The target is an ABM domain-containing protein from bacteria: MASSLFRTRESPWTRRGPHRGCSTLSWNPHDRSGYSRGGLRHVGRYEGVTMLAMWVKVRVKPQLRQRFLEAIEVDALGSERDEPGCLRFNVLQDERDENVYYFYEVYEDQAALEAHRTMPHYAVWRAAADTLDGPAEATRCKTVFPAGRAYWAKP

The starting nanobody, numbered sequentially like the target: EVQLVESGGGLVQPGGSLRLSCAASGRISSINYMGWYRQAPGKGRELVAGISSDGRGFGYADSVKGRFTISRDNAKNTLYLQMNSLRPEDTAVYYCAFLNIDRSGGRTSQNTYWGQGTLVTVSS

In silico complex, binder last:
């Protein structure tokens, strides 16, 4: 019996209430004064600056390691090749415990992460859940350094 | 270059059944994965069910477990979806997806192909 054993440490995003968008910065999209050019408009300076990262820890069943690696390779290669919004997908093995792996995934934004979850390569990974010894542990992160989109852009 | 042809969609009353088929042809690698996806009007495409060529990997969306059954005939490279106990919320265009995985050239090459879709309408 296959079960949905993927557990994330991050709460389901769809179950949180809407953000209370109480920005105190004055933003007036209707300000169309006849003032000549040279006037600066206030623009939200924090939007679109940070990337969304997922840090995922998994433990594998040693006898199923090859099947695990084959499945995550499909997911990683497909994500970087076929998803413009998947900026990084790296798979790492813990040097102190060969049965522990980490996935370092970076997406342009939430929409990119949602798109990733609709992809056939992601479905291949999901179908390999029985290779895991316990649930996957995912932590949602935002990037801090390096700053700027140029570093994160794919070649 | 894999071509996919879906069939079996149509209009059915709630509680009814349909069987979808997806025939794959072309350069098919021994390692591959097939799946059914659906897209209702105004919504994103979602996974319904998938199955690997060796049968070891398979799964279903929670919304269809117990009602839908995925299967494949590897001799014909054909994927099936048996849909029972259909509900109005199952109304969507259903797409077949094929993920071809080729490791014969010393590097892993993988390509995803989509069918044109087949409409399933569940309505009184």
């Amino acid at each position: 019996m296959a079960s949905s054993l993927f557990r994330t440490r991050e709460s389901p995003w769809t179950r949180r209430g809407p953000h209370r968008g109480c920005s105190t910065l004055s933003w007036n999209p209707h300000d169309r004064s006849g003032y000549s050019r040279g006037g600066l408009r206030h623009v939200g300076r924090y939007e679109g600056v940070t990337m969304l990262a997922m840090w995922v820890k998994v433990r594998v069943k040693p006898q199923l390691r090859q099947r695990f690696l084959e499945a995550i390779e499909v997911d990683a290669l497909g994500s970087e090749r076929d998803e413009p919004g998947c900026l990084r997908f790296n798979v790492l093995q813990d040097e102190r415990d060969e049965n522990v792996y980490y996935f370092y995934e970076v997406y342009e934004d939430q929409a990119a992460l949602e798109a990733h979850r609709t992809m056939p390569h992601y479905a291949v990974w999901r179908a390999a859940a029985d290779t895991l010894d316990g649930p996957a542990e995912a932590t949602r992160c935002k990037t801090v350094f390096p700053a700027g989109r140029a570093y994160w852009a794919k070649p | 270059e894999v071509q996919l042809v879906e069939s079996g969609g149509g209009l059915v009353q709630p509680g009814g059944s349909l069987r979808l088929s997806c025939a794959a042809s072309g350069r098919i690698s021994s390692i591959n994965y097939m799946g059914w996806y659906r897209q209702a009007p105004g919504k994103g495409r979602e996974l319904v069910a998938g199955i690997s060529s060796d049968g070891r990997g398979f799964g279903y969306a929670d919304s269809v477990k117990g009602r839908f059954t995925i299967s494949r005939d590897n001799a014909k490279n054909t994927l099936y979806l048996q849909m029972n106990s259909l509900r109005p919320e199952d109304t969507a265009v259903y797409y077949c997806a094929f993920l071809n995985i080729d490791r014969s050239g010393g590097r892993t090459s993988q390509n995803t192909y989509w069918g044109q879709g087949t409409l399933v309408t569940v309505s009184s």

All structures here are predicted, and every binding outcome is computed from them rather than measured.

## Variant 1

What follows from swapping Ala97 to Ile and Gln110 to Trp in the binder's CDR3?

Predicted binding is improved, and this becomes the working design. Ile97 rests against target Pro120, which alanine only grazed. Trp110 gives up glutamine's hydrogen bonds but covers target Val74, Leu77, Gly78 and Arg81. Added nonpolar contact may help, though the pose shifts and neither swap is tested alone.

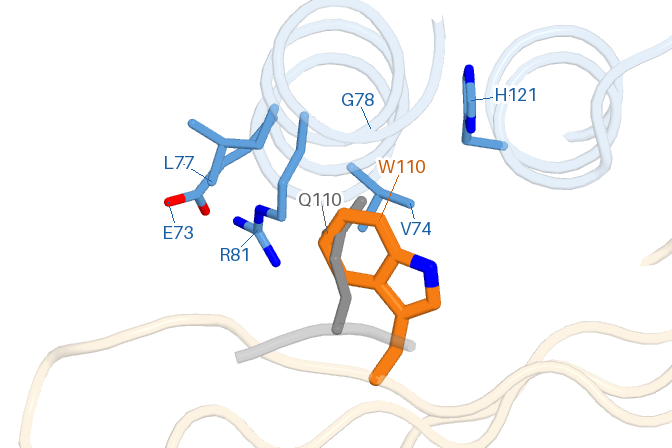
Gln110 to Trp near target Val74, Leu77, Gly78 and Arg81, with the old side chain gray, the new one orange and target residues blue. Only one of the repeated predictions is pictured each time, with dashes for its possible hydrogen bonds; a bond that most other predictions lack is treated as absent in the text.

## Variant 2

How does Ile31 to Asp in CDR1 fare?

It improves predicted binding and is kept. Isoleucine hardly reached target Glu70, and aspartate puts a like charge nearby, which cannot explain the gain. The benefit may be indirect: the binder repositions, and its Arg103 gains packing against Glu70 and a hydrogen bond to that residue's backbone.

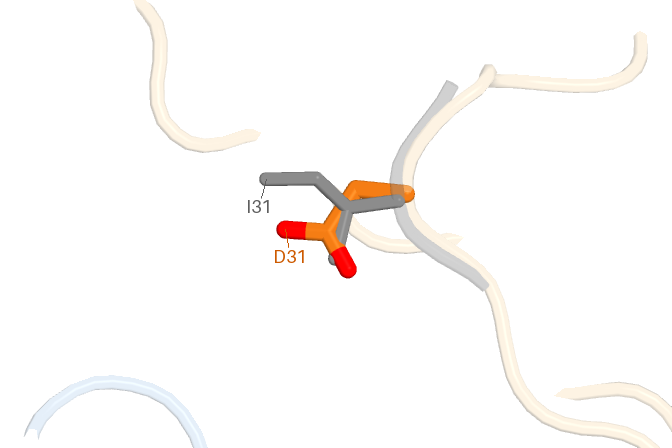
Ile31 to Asp, with the old binder overlaid on the new pose and no target residue close enough to draw.

## Variant 3

What happens with Gly57 to Pro in CDR2 and Trp110 to Gln in CDR3?

Predicted binding is improved, so both swaps carry forward. Glycine only skimmed the target, and Pro57 has no steady contact, but in the shifted pose neighboring Phe58 meets target Ala123 and Val124. Gln110 again hydrogen-bonds to the target's Val74 backbone and Arg81. Proline may stiffen CDR2 usefully, though either swap could be responsible.

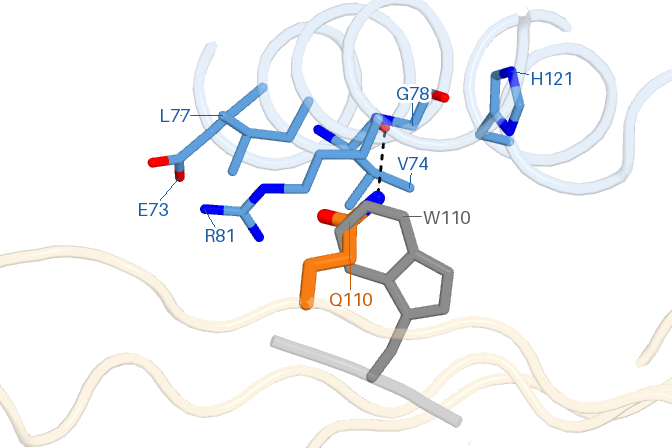
Trp110 to Gln beside target Val74, Leu77, Gly78 and Arg81.

## Variant 4

What do Ile97 to Val and Ile101 to Phe do in CDR3?

They sharply reduce predicted binding and are dropped. Val97 still touches target Pro120. Phe101 extends from target Val74 to Glu73 and Leu77, while binder Gln110 loses Leu77. The ring may crowd its neighbors, or the shorter valine may fill its space less well.

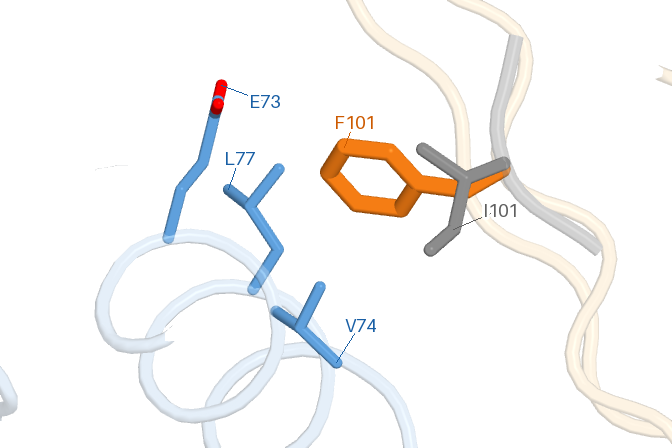
Ile101 to Phe beside target Glu73, Val74 and Leu77.

## Variant 5

How does the design respond to Leu99 to Ile and Ser109 to Arg in CDR3?

Predicted binding is improved, and both swaps join the working design. Ile99 keeps leucine's contacts with target Val74 and Pro120 but leaves His121. Neither serine nor arginine at 109 steadily touches the target. Isoleucine's branching near the backbone may fit better, although an indirect effect of Arg109 remains possible.

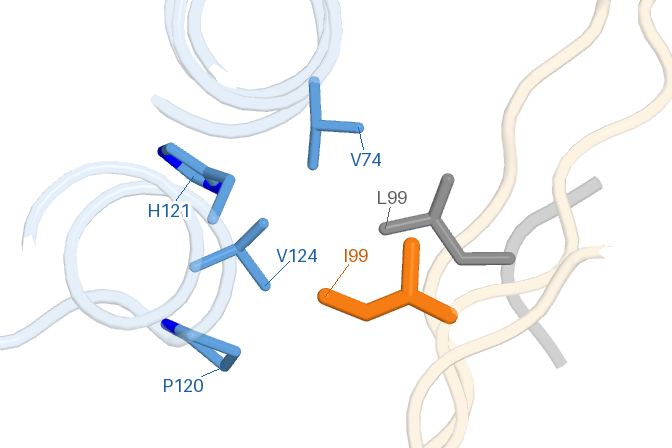
Leu99 to Ile among target Val74, Pro120, His121 and Val124.

## Variant 6

What comes of Ile99 to Phe with Thr108 to Val, both in CDR3?

Predicted binding is greatly reduced, and neither is kept. Phe99 adds target His121 and Val124, but the pose moves and binder Tyr37 loses its packing on Pro120. Valine matches threonine's shape yet lacks the hydroxyl that bonded to target Glu73. Both the bulk and the missing bond could cost.

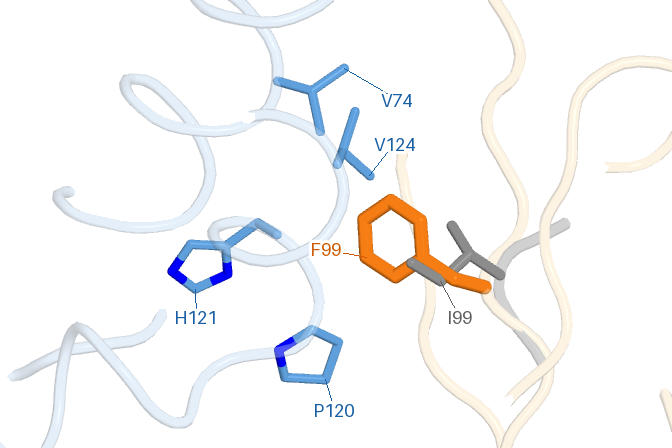
Ile99 to Phe near target Val74, Pro120, His121 and Val124, with the old binder overlaid on the new pose.

## Variant 7

What about Tyr33 to Phe in CDR1 with Thr108 to Ile in CDR3?

A large reduction in predicted binding leaves the working design as it was. Phe33 retains tyrosine's contact with target Val124. Ile108 still lies against target Glu73 and Leu77 but cannot hydrogen-bond to Glu73, and binder Arg103 slips off Glu70. The lost polar contacts are plausible causes.

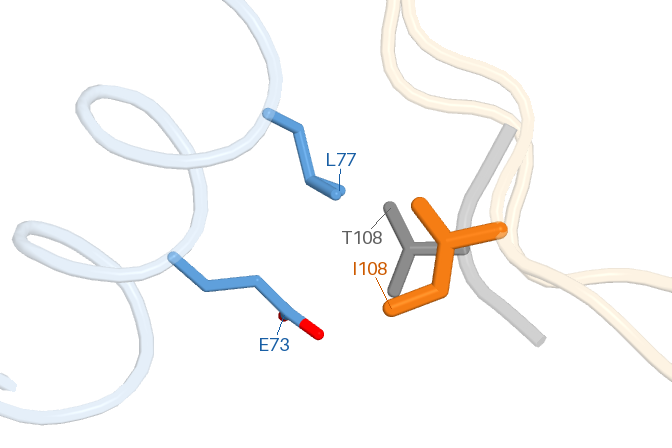
Thr108 to Ile beside target Glu73 and Leu77.

## Variant 8

Where do Phe58 to Val in CDR2 and Ile99 to Leu in CDR3 lead?

Predicted binding is strongly reduced, so both are discarded. Phenylalanine spanned target Ala123, Val124 and Ala127, whereas valine reaches only Ala127. Leu99 trades target Val74 for His121. Thinner coverage of these nonpolar helix surfaces may explain the loss.

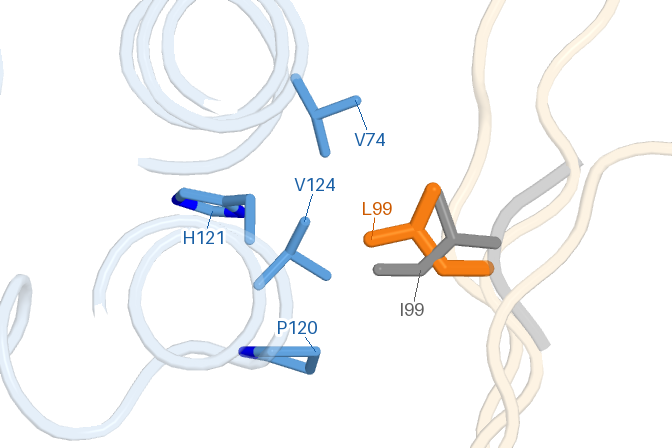
Ile99 to Leu among target Val74, Pro120, His121 and Val124.

## Variant 9

What results from Ile99 to Tyr and Ile101 to Ser in CDR3?

Predicted binding is greatly reduced, and the pair is set aside. The complex cannot be modelled reliably, so the new contacts are unknown. Both isoleucines lay against target Val74, which a bulky tyrosine and a small, polar serine may cover poorly.

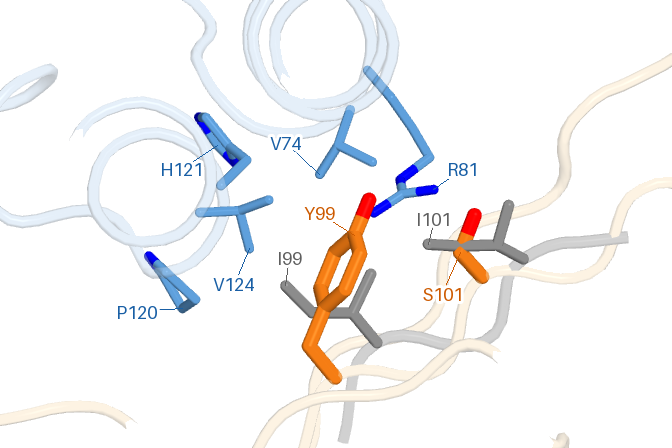
Ile99 to Tyr and Ile101 to Ser, with target Val74, Arg81, Pro120, His121 and Val124.

## Variant 10

How do Arg103 to Asn and Gln110 to Asn in CDR3 turn out?

They reduce predicted binding severely and are not retained. Again, no trustworthy pose emerges. Arg103 formed a salt bridge with target Glu73, and Gln110 bonded to the target's Val74 backbone. Asparagine, uncharged and shorter than either, probably cannot reproduce those links.

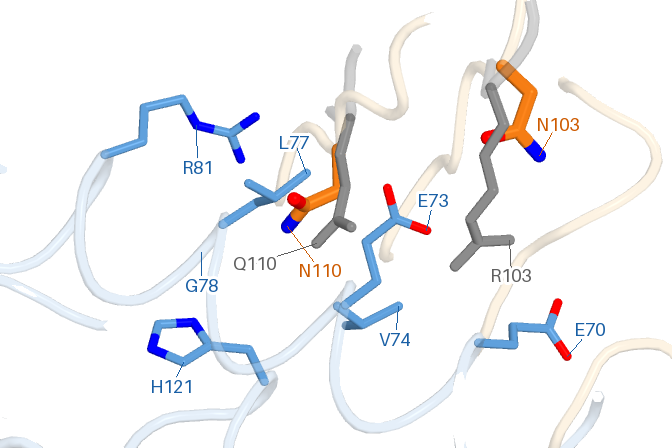
Arg103 to Asn and Gln110 to Asn, with target Glu70, Glu73, Val74, Leu77 and Arg81.

## Variant 11

What is the effect of Ile97 to Tyr and Thr112 to Val in CDR3?

Predicted binding is reduced, so the working design stands. Tyr97 contacts target Pro120 as isoleucine did, and Val112, like threonine, only brushes target Asp82 and Pro120. The pose shifts, perhaps to accommodate the ring, but the contacts offer no clear explanation.

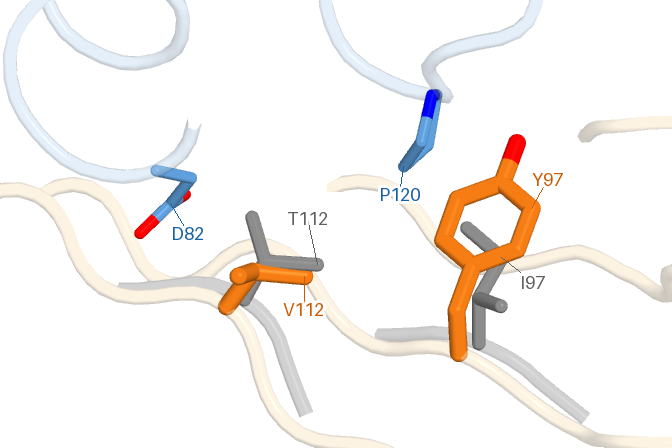
Ile97 to Tyr and Thr112 to Val near target Asp82 and Pro120.

## Variant 12

What happens when CDR3 takes Thr108 to Asn and Gln110 to Phe?

Predicted binding is heavily reduced, and both swaps are dropped. Asn108 keeps the hydrogen bond to target Glu73 but loses threonine's packing on Glu73 and Leu77. Phe110 touches target Leu77, Gly78 and Arg81 but leaves Val74, and binder Arg103 loses Glu70. A hydrogen bond at 108 apparently cannot hold this arrangement alone.

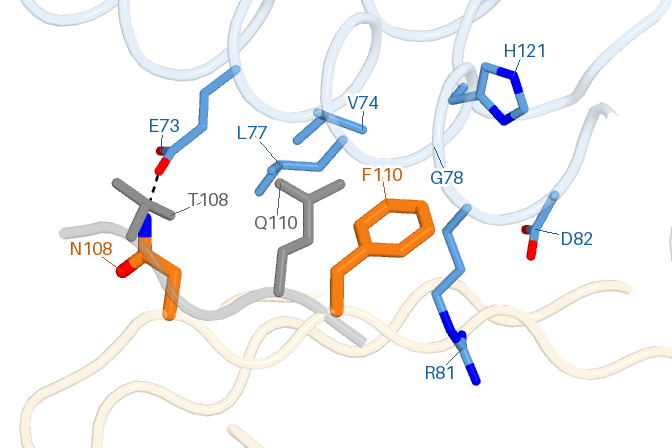
Thr108 to Asn and Gln110 to Phe along target Glu73, Val74, Leu77, Gly78 and Arg81.

## Variant 13

What does Asn111 to His in CDR3 do?

Predicted binding is essentially unchanged, and Asn111 stays. Histidine leans on target Arg81, which asparagine scarcely reached, and the pose shifts. This extra contact seems to be worth little.

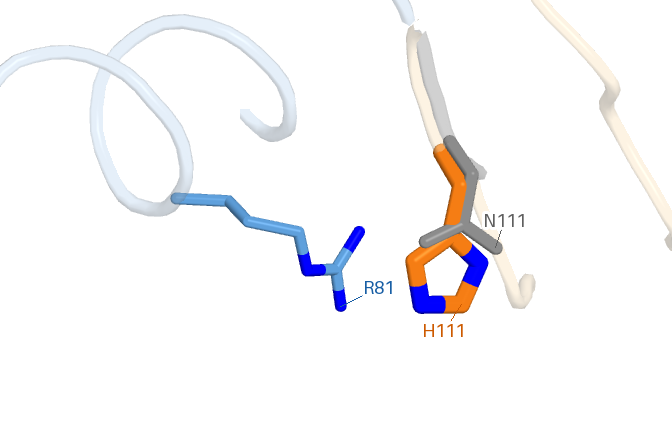
Asn111 to His beside target Arg81.

## Variant 14

And Asn111 to Gln at the same position?

This leaves predicted binding about unchanged and is not adopted. The longer amide both packs against target Arg81 and hydrogen-bonds to it. That bond may merely replace one with water, giving little net gain.

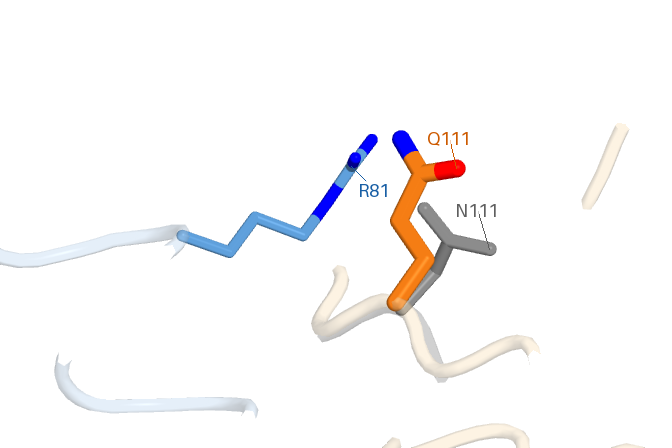
Asn111 to Gln beside target Arg81.

## Variant 15

How do Phe58 to Leu in CDR2 and Ile99 to Tyr in CDR3 fare?

Predicted binding is markedly reduced, and neither carries forward. Leu58 moves from target Ala123, Val124 and Ala127 to Arg67 and Glu70, while Tyr99 keeps Val74 but loses Pro120. Binder Tyr37 loses its hydrogen bonds to the target's Thr118 and Met119 backbone. The new contacts apparently cannot repay those losses.

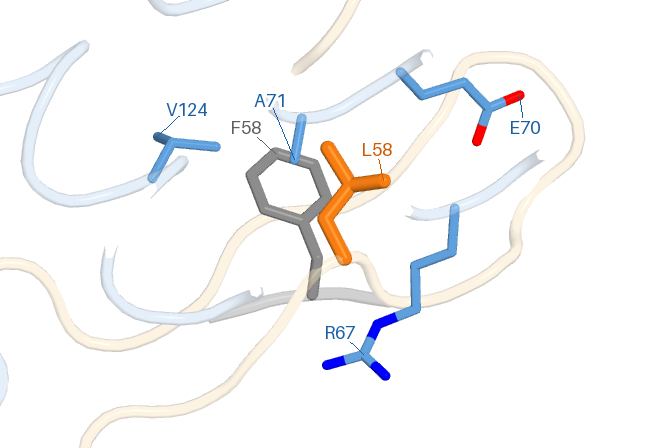
Phe58 to Leu with target Arg67, Glu70, Ala71 and Val124, the old binder overlaid on the new pose.

## Variant 16

What follows from Phe58 to Tyr in CDR2 with Ile99 to Leu in CDR3?

Predicted binding is far reduced, so the pair is discarded. Tyr58 preserves phenylalanine's contacts and Leu99 adds target His121, while the pose shifts and binder Gln110 loses target Leu77. These modest changes do not account well for so large a drop.

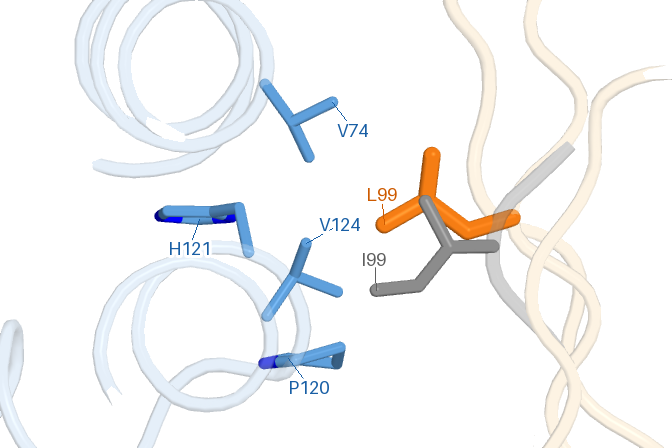
Ile99 to Leu among target Val74, Pro120, His121 and Val124.

## Variant 17

What comes of Thr112 to Arg in CDR3?

It greatly reduces predicted binding, and Thr112 stays. Arginine forms a salt bridge with target Asp82, which threonine only grazed, but framework Tyr37 loses its hydrogen bond to the target's Met119 backbone. The long side chain may disturb a contact worth more than the new charge pair.

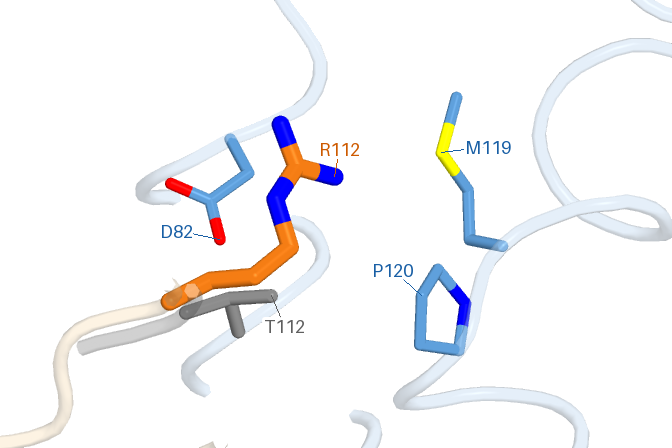
Thr112 to Arg near target Asp82, Met119 and Pro120.

## Variant 18

What do Tyr33 to Gly in CDR1 and Asn111 to Gly in CDR3 do?

Predicted binding is steeply reduced, and both are dropped. Neither glycine steadily touches the target, so tyrosine's contact with target Val124 disappears, and binder Ile99 slips off Val74. Since Asn111 contributed little contact, the missing ring is the likelier cause, though added flexibility could matter too.

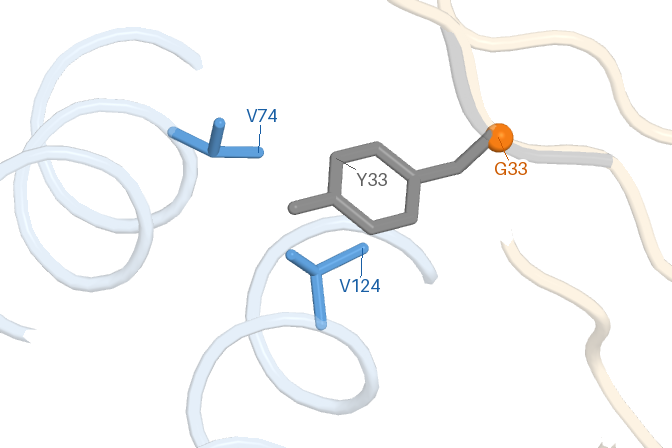
Tyr33 to Gly near target Val74 and Val124.

## The resulting design

The best design is variant 5, with a confidently modelled interface and predicted binding much improved over the start. It carries Ile31 to Asp, Gly57 to Pro, Ala97 to Ile, Leu99 to Ile and Ser109 to Arg.

Its sequence: EVQLVESGGGLVQPGGSLRLSCAASGRISSDNYMGWYRQAPGKGRELVAGISSDGRPFGYADSVKGRFTISRDNAKNTLYLQMNSLRPEDTAVYYCIFINIDRSGGRTRQNTYWGQGTLVTVSS

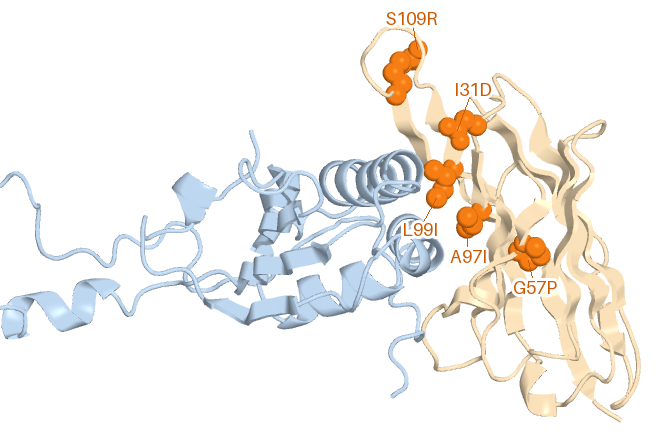
The final complex, with the target pale blue, the binder pale orange and side chains that differ from the start as orange spheres.

## What this target wants

The predictions favor nonpolar side chains of well-matched size over target Val74, Pro120 and the Ala123 to Ala127 stretch. In the binder, that means isoleucine at 97, 99 and 101, Tyr33 and Phe58 on Val124, and framework Tyr37 and Trp114 on Pro120.

They also favor specific polar links. Binder Arg103 supplies reach and positive charge for target Glu70 and Glu73, and Thr108 combines a hydrogen bond to Glu73 with packing on Leu77. Gln110 bonds to the target's Val74 backbone, and Tyr37 to that of Thr118 and Met119.

The predictions disfavor rings at 97, 99 and 101, replacing Phe58 or Thr108, removing the ring at 33, and shortening 103 and 110, although all these lessons rest on paired swaps. Single swaps suggest that extra contacts need not pay: reaching target Arg81 from 111 gains nothing, and arginine at 112 is best avoided despite its salt bridge.